# A nanobody against a DUF2283 domain, edit by edit

A glutamate sits in the middle of the site, on a strand next to an aspartate, with aromatic and aliphatic side chains to either side. This acidic patch belongs to a DUF2283 domain-containing protein from Actinomycetes, the target of a 118-residue nanobody. Every structure and outcome here is a prediction, and nothing has been measured.

Target: MRLTYDREADAAYLMVVDNIGPGEAVRQVQVPDDESAVGQFILDFDANGKLLGMEVLFASDALPASAIADAEPR

Starting nanobody: EVQLVESGGGLVQAGGSLRLSCAASGSNYILSNSRWYRQAPGKQRELVASIIPDGSTAYVDSVKGRFTISRDNAENTLYLQMNSLKPEDTAVYYCWDRPISDPFVDYWGQGTQVTVSS

In silico complex, binder last:
Amino acid sequence: MRLTYDREADAAYLMVVDNIGPGEAVRQVQVPDDESAVGQFILDFDANGKLLGMEVLFASDALPASAIADAEPR
Amino acid sequence: EVQLVESGGGLVQAGGSLRLSCAASGSNYILSNSRWYRQAPGKQRELVASIIPDGSTAYVDSVKGRFTISRDNAENTLYLQMNSLKPEDTAVYYCWDRPISDPFVDYWGQGTQVTVSS
């Protein structure tokens, strides 16, 4: 598993696999769809319905500071 | 080469409205996972709103109830309707998109200035 952080977009990406190739992701699901959560998440699924990874929006608010510090810069 | 182009920015009085648009210029690129960001002078860029292919949306708390993100998939155009504008909304607004197929490919527009006078 790998975590990347994009400082300009304040978004992190948690990869379930070591690499996501072009064309592997085919569908996105946004969670949660209400305002009760601190962060917003976009799940990426492959053609077989398997989870490839998850983007964390508002990452500086949604993730522990130590996770951001350990993330690969993007 | 994909180029995202914003339009609709300008000067508006507090309480007014603007509608921003974003389209992919000179390409067959299909907008999919789209966002609006904004950056005020001396501040970090912040996410304002997002919309994904199934139509689900999210907003930063400060714009909820005032701003609406939408996409016309037939026209391949992203919109941000901004109502009840406040001086705090003054910023350069950026269109952003990533394709369905690759979460590590993303495109930024050049930005459009929105200025809200008191």

Numbering runs sequentially along each chain, not by an antibody scheme. Target residues are always labelled as such; the rest are the nanobody's.

Initially, R35 in CDR1 forms a salt bridge with target E55, and R98 in CDR3 with target D44 and E55. P103 and F104 cover target Y13 and I20, while CDR2 lies against target Q28 to Q30. Each step edits the running best, initially this sequence.

## Step 1: S56Y + S101Y

With S56Y + S101Y, predicted affinity falls. In CDR2, Y56 rests against target Q30, which serine only grazed. In CDR3, Y101 keeps the backbone hydrogen bond to target G23, but its ring adds no contact. I52 loses target V29 while I100 gains target Q28, leaving no clear cause.

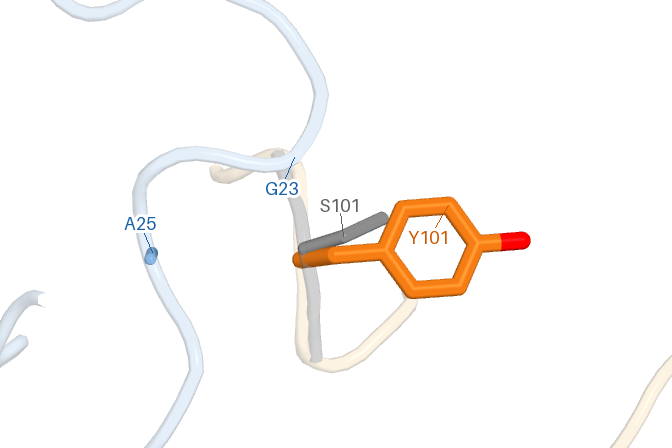
S101Y beside target G23 and A25, with the old side chain gray, the new one orange and target residues blue. Each close-up shows one of several predicted models, with close polar atoms joined by dashes; the description keeps to bonds found in a majority of the models.

## Step 2: N33E + P103V

N33E + P103V leaves predicted affinity about level. E33 in CDR1 still hydrogen-bonds to target Q28 but brings negative charge near target E55. V103 only brushes target Y13 and I20, where proline sat snugly. Both changes look unhelpful, so the contacts do not explain the tie. Neither is kept.

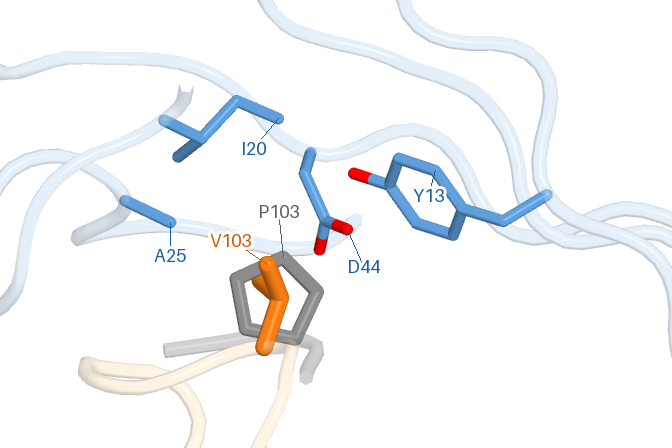
P103V with target Y13, I20, A25 and D44.

## Step 3: T57V + R98M

The calculation disfavors T57V + R98M. V57 in CDR2 retains the backbone hydrogen bond to target Q30 and adds contact with target E35. Methionine is long but uncharged, so M98 gives up the salt bridges to target D44 and E55. Leaving those carboxylates with less compensating charge is the likelier cost.

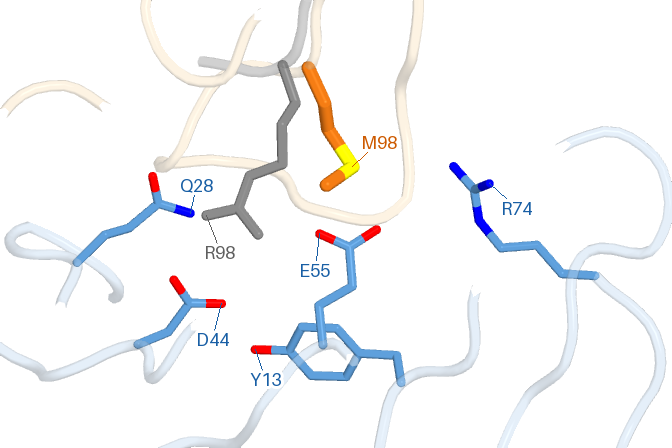
R98M with target Y13, Q28, D44, E55 and R74.

## Step 4: P53N + S101G

P53N + S101G comes out roughly even in the prediction. Position 53 in CDR2 skims target Q28 either way. Flexible G101 extends its backbone hydrogen bonding from target G23 to target E24 and A25, while I100 loses its backbone bond to target Q28. These changes may cancel, and the running best stays.

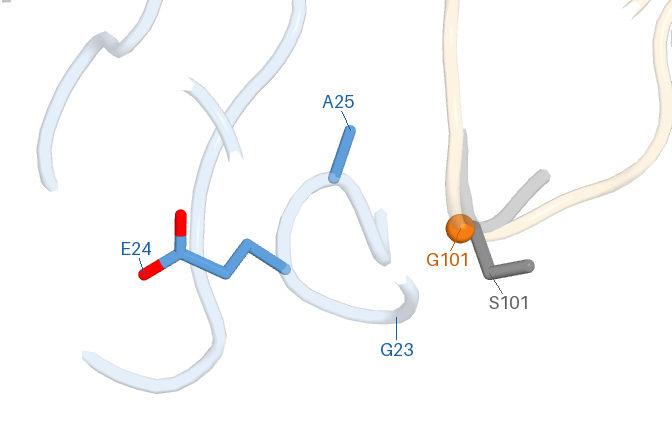
S101G beside target G23, E24 and A25.

## Step 5: N33G + S101N

The N33G + S101N variant is expected to be a weaker binder. Glycine removes the amide that lay against target Q28 and hydrogen-bonded to it. N101 offers only the backbone bond to target G23 that serine already made. I100 also loses its hydrogen bond to target Q28, so a looser hold on that glutamine may be responsible.

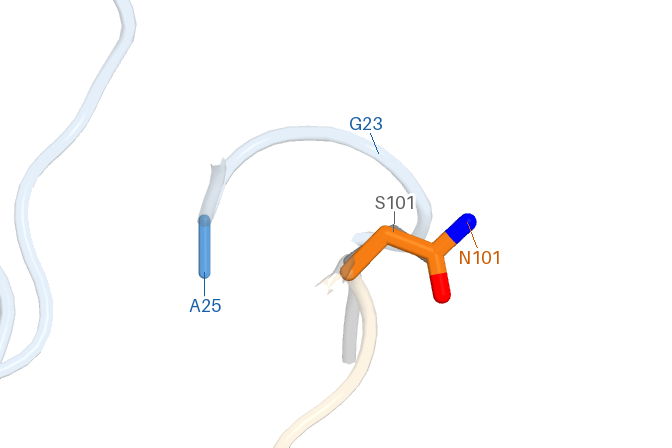
S101N near target G23 and A25.

## Step 6: I52P + R98S

Predicted affinity falls steeply with I52P + R98S, and no reliable complex emerges, so the new contacts are unknown. I52 had spanned target Q28, V29, Q30 and I42, and R98 had paired with target D44 and E55. Proline can distort a strand and serine has no charge, so two anchors may fail together.

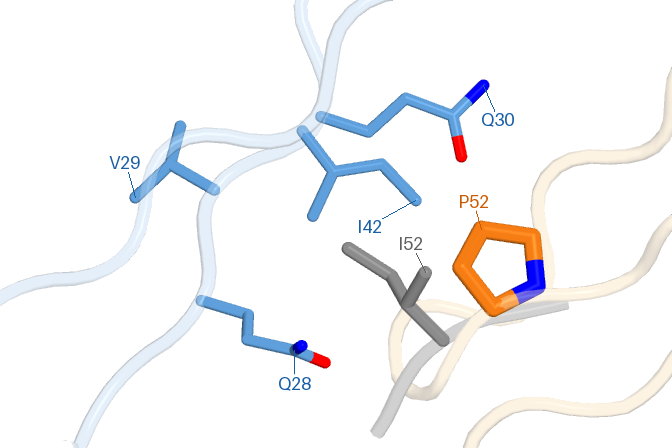
I52P with target Q28, V29, Q30 and I42.

## Step 7: S101N + F104Y

S101N + F104Y comes out behind in the prediction. N101 again keeps the backbone bond to target G23. Y104 stays against target M15 and I20 and hydrogen-bonds to the latter's backbone, but loses phenylalanine's contacts with target Y13 and R74. The hydroxyl may shift the ring unfavorably, although S101N could share the blame.

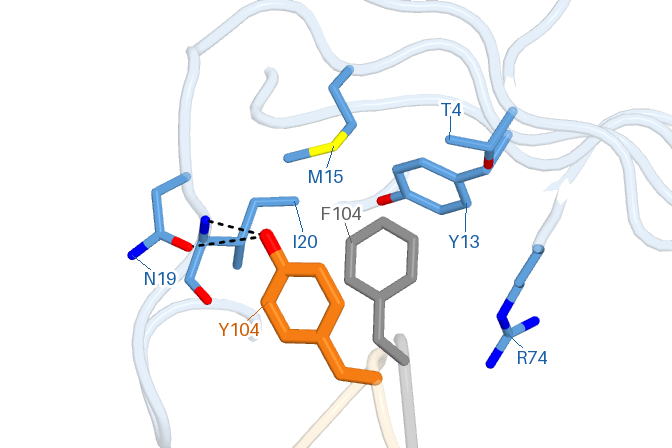
F104Y among target T4, Y13, M15, N19, I20 and R74.

## Step 8: I100Y + D102V

In the calculation, I100Y + D102V scores below the running best. Y100 still leans on target V26, but trades the backbone hydrogen bond with target Q28 for one to the backbone of target V26. V102 loses aspartate's faint contact with target P22. A bulky ring may fit poorly along this strand.

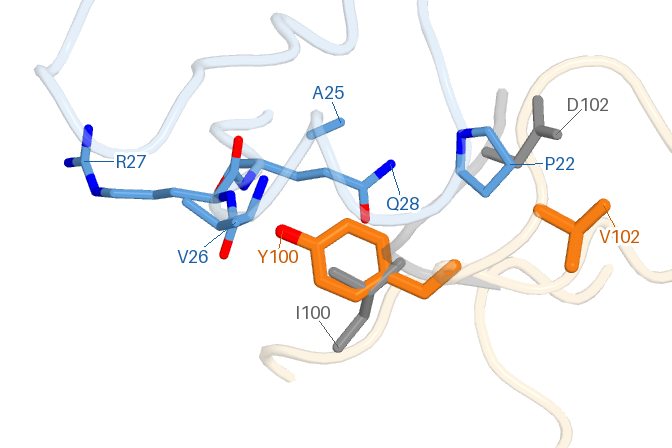
I100Y and D102V with target P22, A25, V26, R27 and Q28.

## Step 9: R35N + P103I

R35N + P103I lowers predicted affinity. Short, neutral N35 loses the salt bridge to target E55 and merely grazes target L57. I103 covers target Y13 and I20 as proline did, though F104 slips off target Y13. The missing charge pair is a plausible cause, and new packing by R98 and I100 apparently cannot compensate.

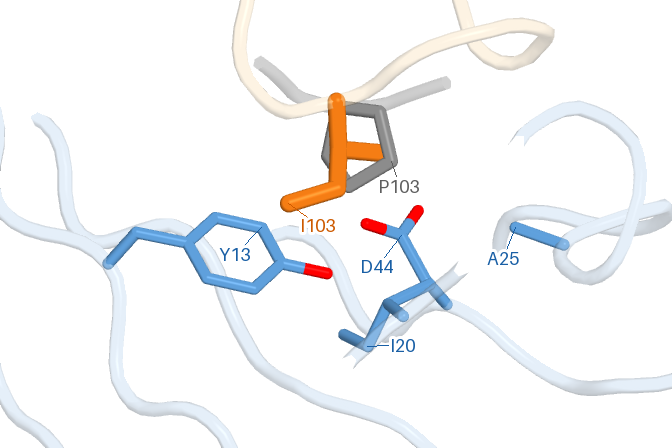
P103I with target Y13, I20, A25 and D44.

## Step 10: R35Q + D102Q

R35Q + D102Q is strongly disfavored by the calculation, which cannot place the nanobody with confidence. D102 had hardly met target P22, whereas R35 paired with target E55. Glutamine cannot supply that charge, so suspicion falls on position 35. Why this pair fares so much worse than the previous one is unclear.

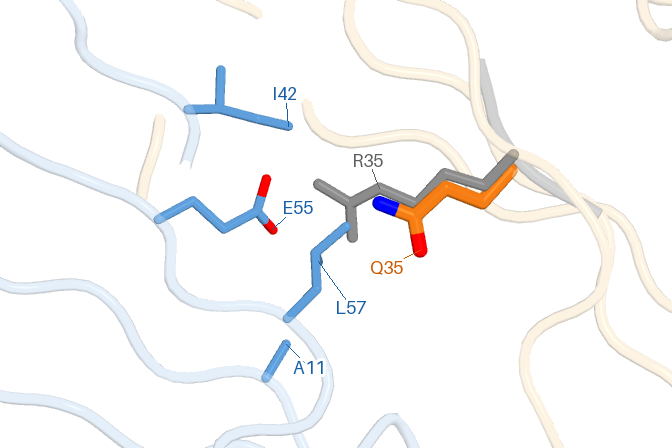
R35Q with target A11, I42, E55 and L57.

## Step 11: S56H + D102Y

Predicted affinity is essentially unchanged by S56H + D102Y. Both positions were barely engaged before. Now H56 lies against target Q30 and hydrogen-bonds to target D33, while Y102 covers target I20, G21 and P22. Extra contacts at the exposed rim may only repay the water they displace. Neither edit is kept.

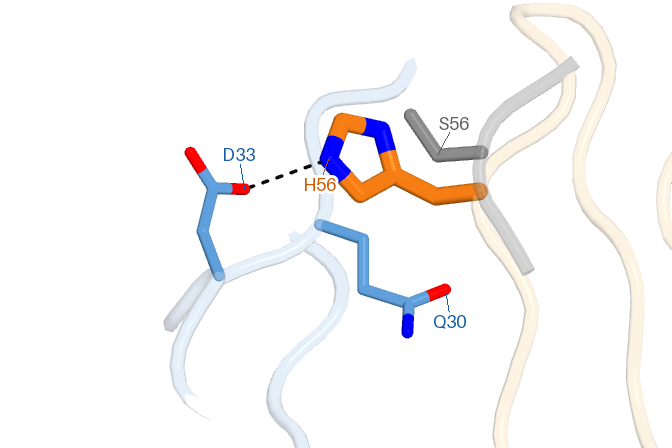
S56H beside target Q30 and D33.

## Step 12: A58T

With A58T, predicted affinity rises. Alanine at this CDR2 position reached only target Q40. Threonine keeps that contact, adds packing against target F58 and hydrogen-bonds to target Q30. Its methyl and hydroxyl seem suited to a spot that mixes an aromatic ring with amides. This lone edit earns the credit and joins the running best.

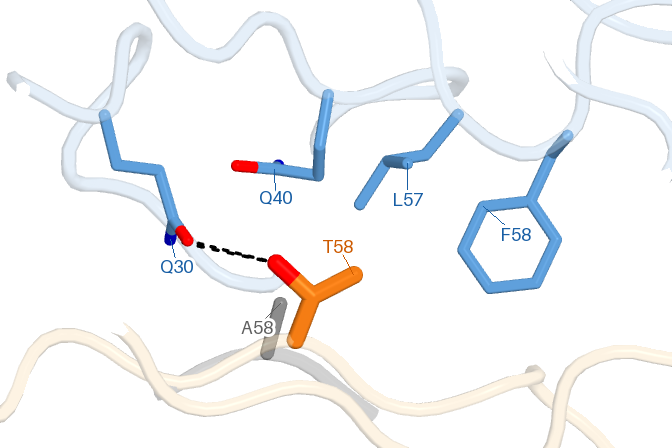
A58T with target Q30, Q40, L57 and F58.

## Step 13: N28T + D106T

N28T + D106T comes out ahead in the prediction, and both edits are carried forward. Position 28 in CDR1 makes no lasting target contact before or after. D106 in CDR3 sat near the like-charged target D6, and its initial salt bridge with target R74 is already absent from the previous model. Neutral T106 makes no steady contact, so relief of repulsion is a reasonable but unisolated explanation.

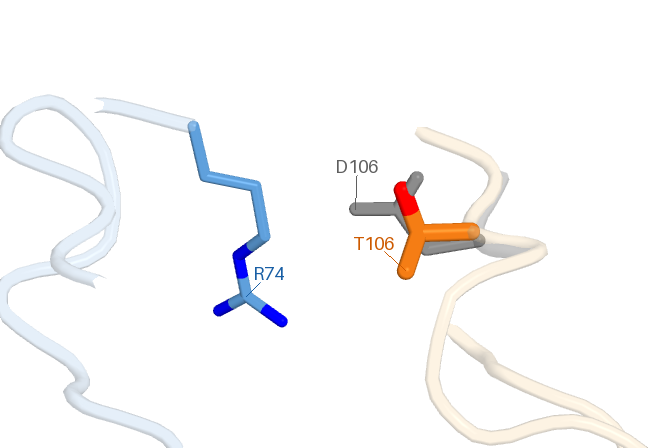
D106T near target R74.

## Step 14: F104N + T106G

F104N + T106G is expected to be a weaker binder than the new running best. Phenylalanine pressed against target Y13, M15, I20 and R74, whereas small, polar N104 only skims the last three. Position 106 stays clear of the target. Lost hydrophobic burial probably matters most, though glycine could also loosen the loop.

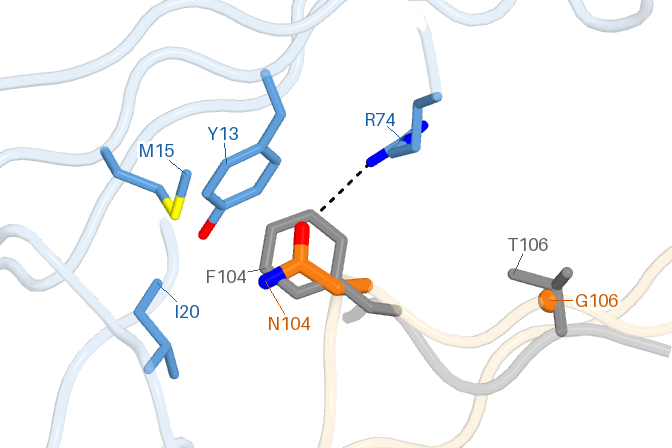
F104N and T106G with target Y13, M15, I20 and R74.

## Step 15: T58Y + F104L

The calculation favors T58Y + F104L, which becomes the running best. Y58 gives up the hydrogen bond that threonine was by now making to target Q40, but still packs against target Q40 and F58. L104 holds target Y13, M15 and R74 while releasing target I20. R35, S101 and P103 gain packing as L47 and I52 lose some. The interface may settle better overall, but neither edit can be credited alone.

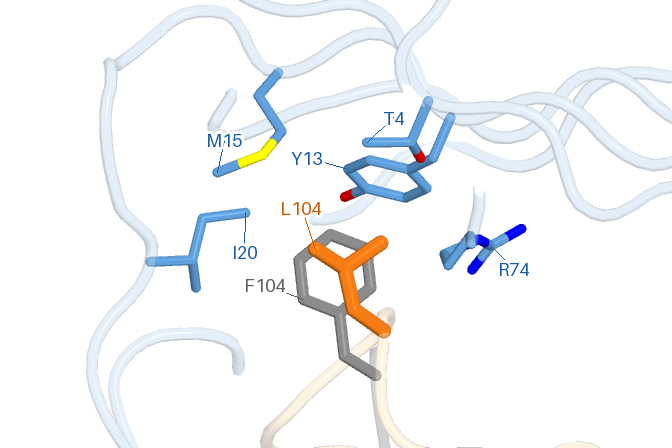
F104L among target T4, Y13, M15, I20 and R74.

## Step 16: Y58E + W96L

Predicted affinity drops with Y58E + W96L. E58 leaves target F58 and, though it hydrogen-bonds to the backbone of target D33, sits near that residue's negative charge. T57 loses its backbone bond to target Q30. Position 96 in CDR3 is marginal, brushing target E55 before and target A9 after. Trading aromatic packing for repulsion is the likelier problem.

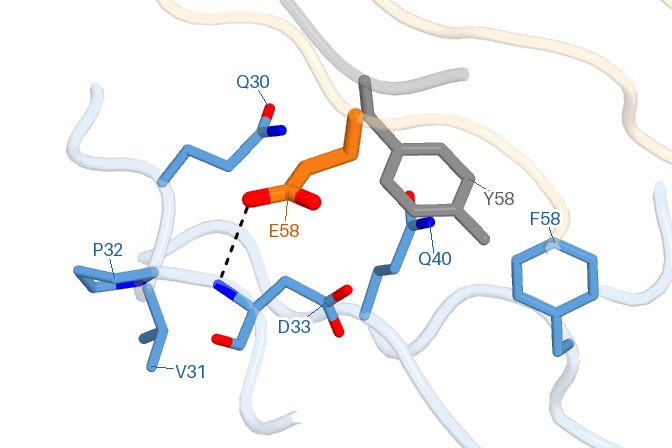
Y58E with target Q30, V31, P32, D33, Q40 and F58.

## Step 17: D54E + L104I

D54E + L104I scores below the running best in the calculation. Either acid at CDR2 position 54 scarcely meets target Q28. I104 keeps target Y13 and M15, but replaces packing on target R74 with a backbone hydrogen bond. Elsewhere, N33 and T57 lose their hydrogen bonds to target Q28 and Q30. Isoleucine's earlier branch may fit less well, though the longer acid could also disturb CDR2.

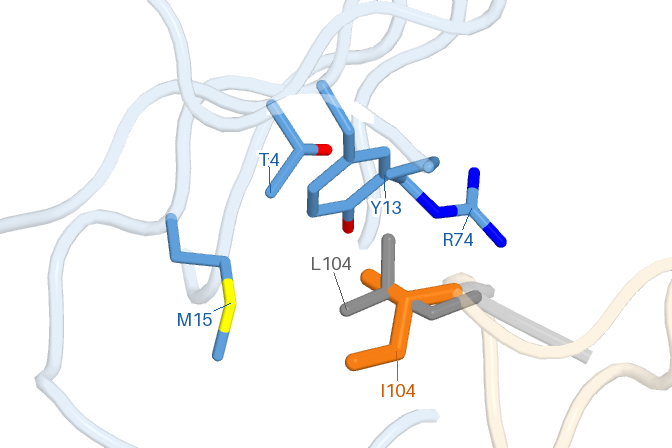
L104I with target T4, Y13, M15 and R74.

## Step 18: P53N + Y58I

P53N + Y58I falls behind in the prediction. N53 remains peripheral to target Q28. I58 keeps tyrosine's contacts with target Q40 and F58 and adds target Q30, so the contacts do not explain the decline. Since P53N appeared in an earlier tie, losing the flat ring is the tentative suspect.

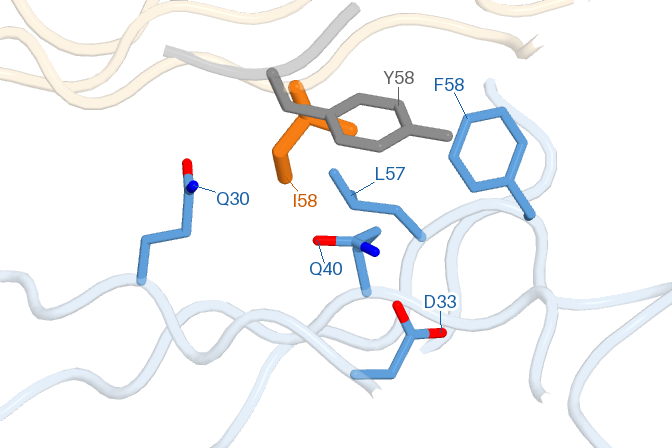
Y58I with target Q30, D33, Q40, L57 and F58.

## Step 19: I52L + I100F

The I52L + I100F variant is expected to be a weaker binder. L52 shifts from target Q28 toward target I42, keeping target V29 and Q30. F100 retains target V26 but, like tyrosine earlier, loses the backbone hydrogen bond to target Q28. S56 and T57 also lose target Q30, suggesting a poorer fit along this strand.

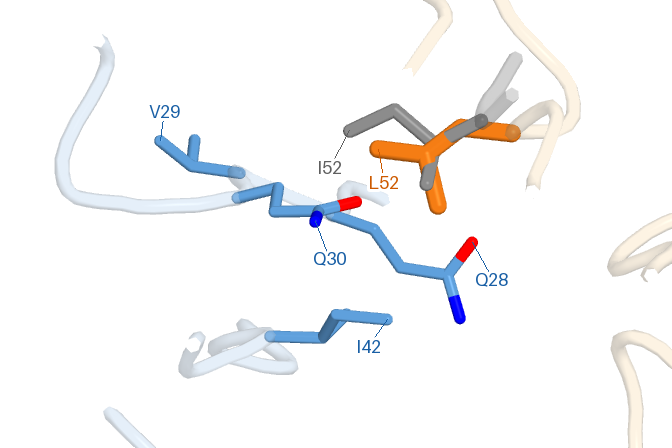
I52L with target Q28, V29, Q30 and I42.

## The final design

The best design comes from step 15 and differs from the start by N28T + A58Y + F104L + D106T. It is expected to be a much stronger binder than the original, and its interface is modelled with confidence.

Final nanobody: EVQLVESGGGLVQAGGSLRLSCAASGSTYILSNSRWYRQAPGKQRELVASIIPDGSTYYVDSVKGRFTISRDNAENTLYLQMNSLKPEDTAVYYCWDRPISDPLVTYWGQGTQVTVSS

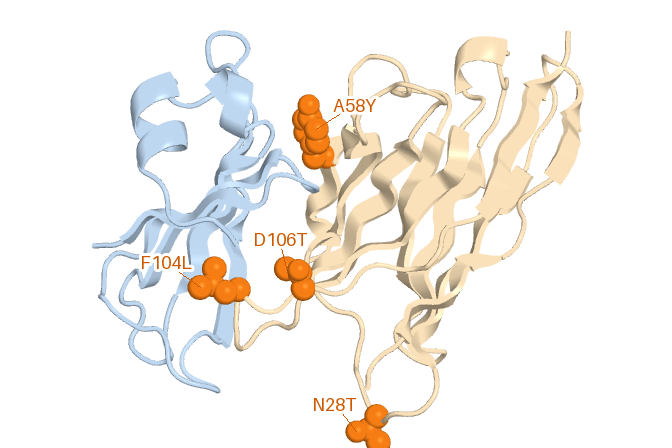
The whole final complex, with the target pale blue, the nanobody pale orange and side chains that differ from the start as orange spheres.

## What this target wants

The predictions favor positive charge over the acidic patch, with R35 meeting target E55 and R98 meeting target D44. Every pair that removes either arginine is disfavored.

Beside that patch, they favor nonpolar cover for target Y13 and M15, supplied by P103 and by leucine or phenylalanine at 104. Variants with asparagine, tyrosine or isoleucine at 104 all fall behind. Position 58 appears to want a neutral side chain reaching target Q40 and F58: threonine beats alanine on its own, and tyrosine features in the best design, while variants replacing it with glutamate or isoleucine lose ground.

Along target V26 to Q30, the favored design keeps isoleucine at 52 and 100, an amide at 33, and backbone hydrogen bonds from T57 and I100. Framework residues Y37, R45 and W108 hold target E8 and A9, and L47 and V60 flank target F58, though none was varied.

The predictions argue against rings at 100, acids near target D6 or D33, and enlarging rim residues merely to add contacts. Most of these preferences rest on paired edits, so each remains an inference.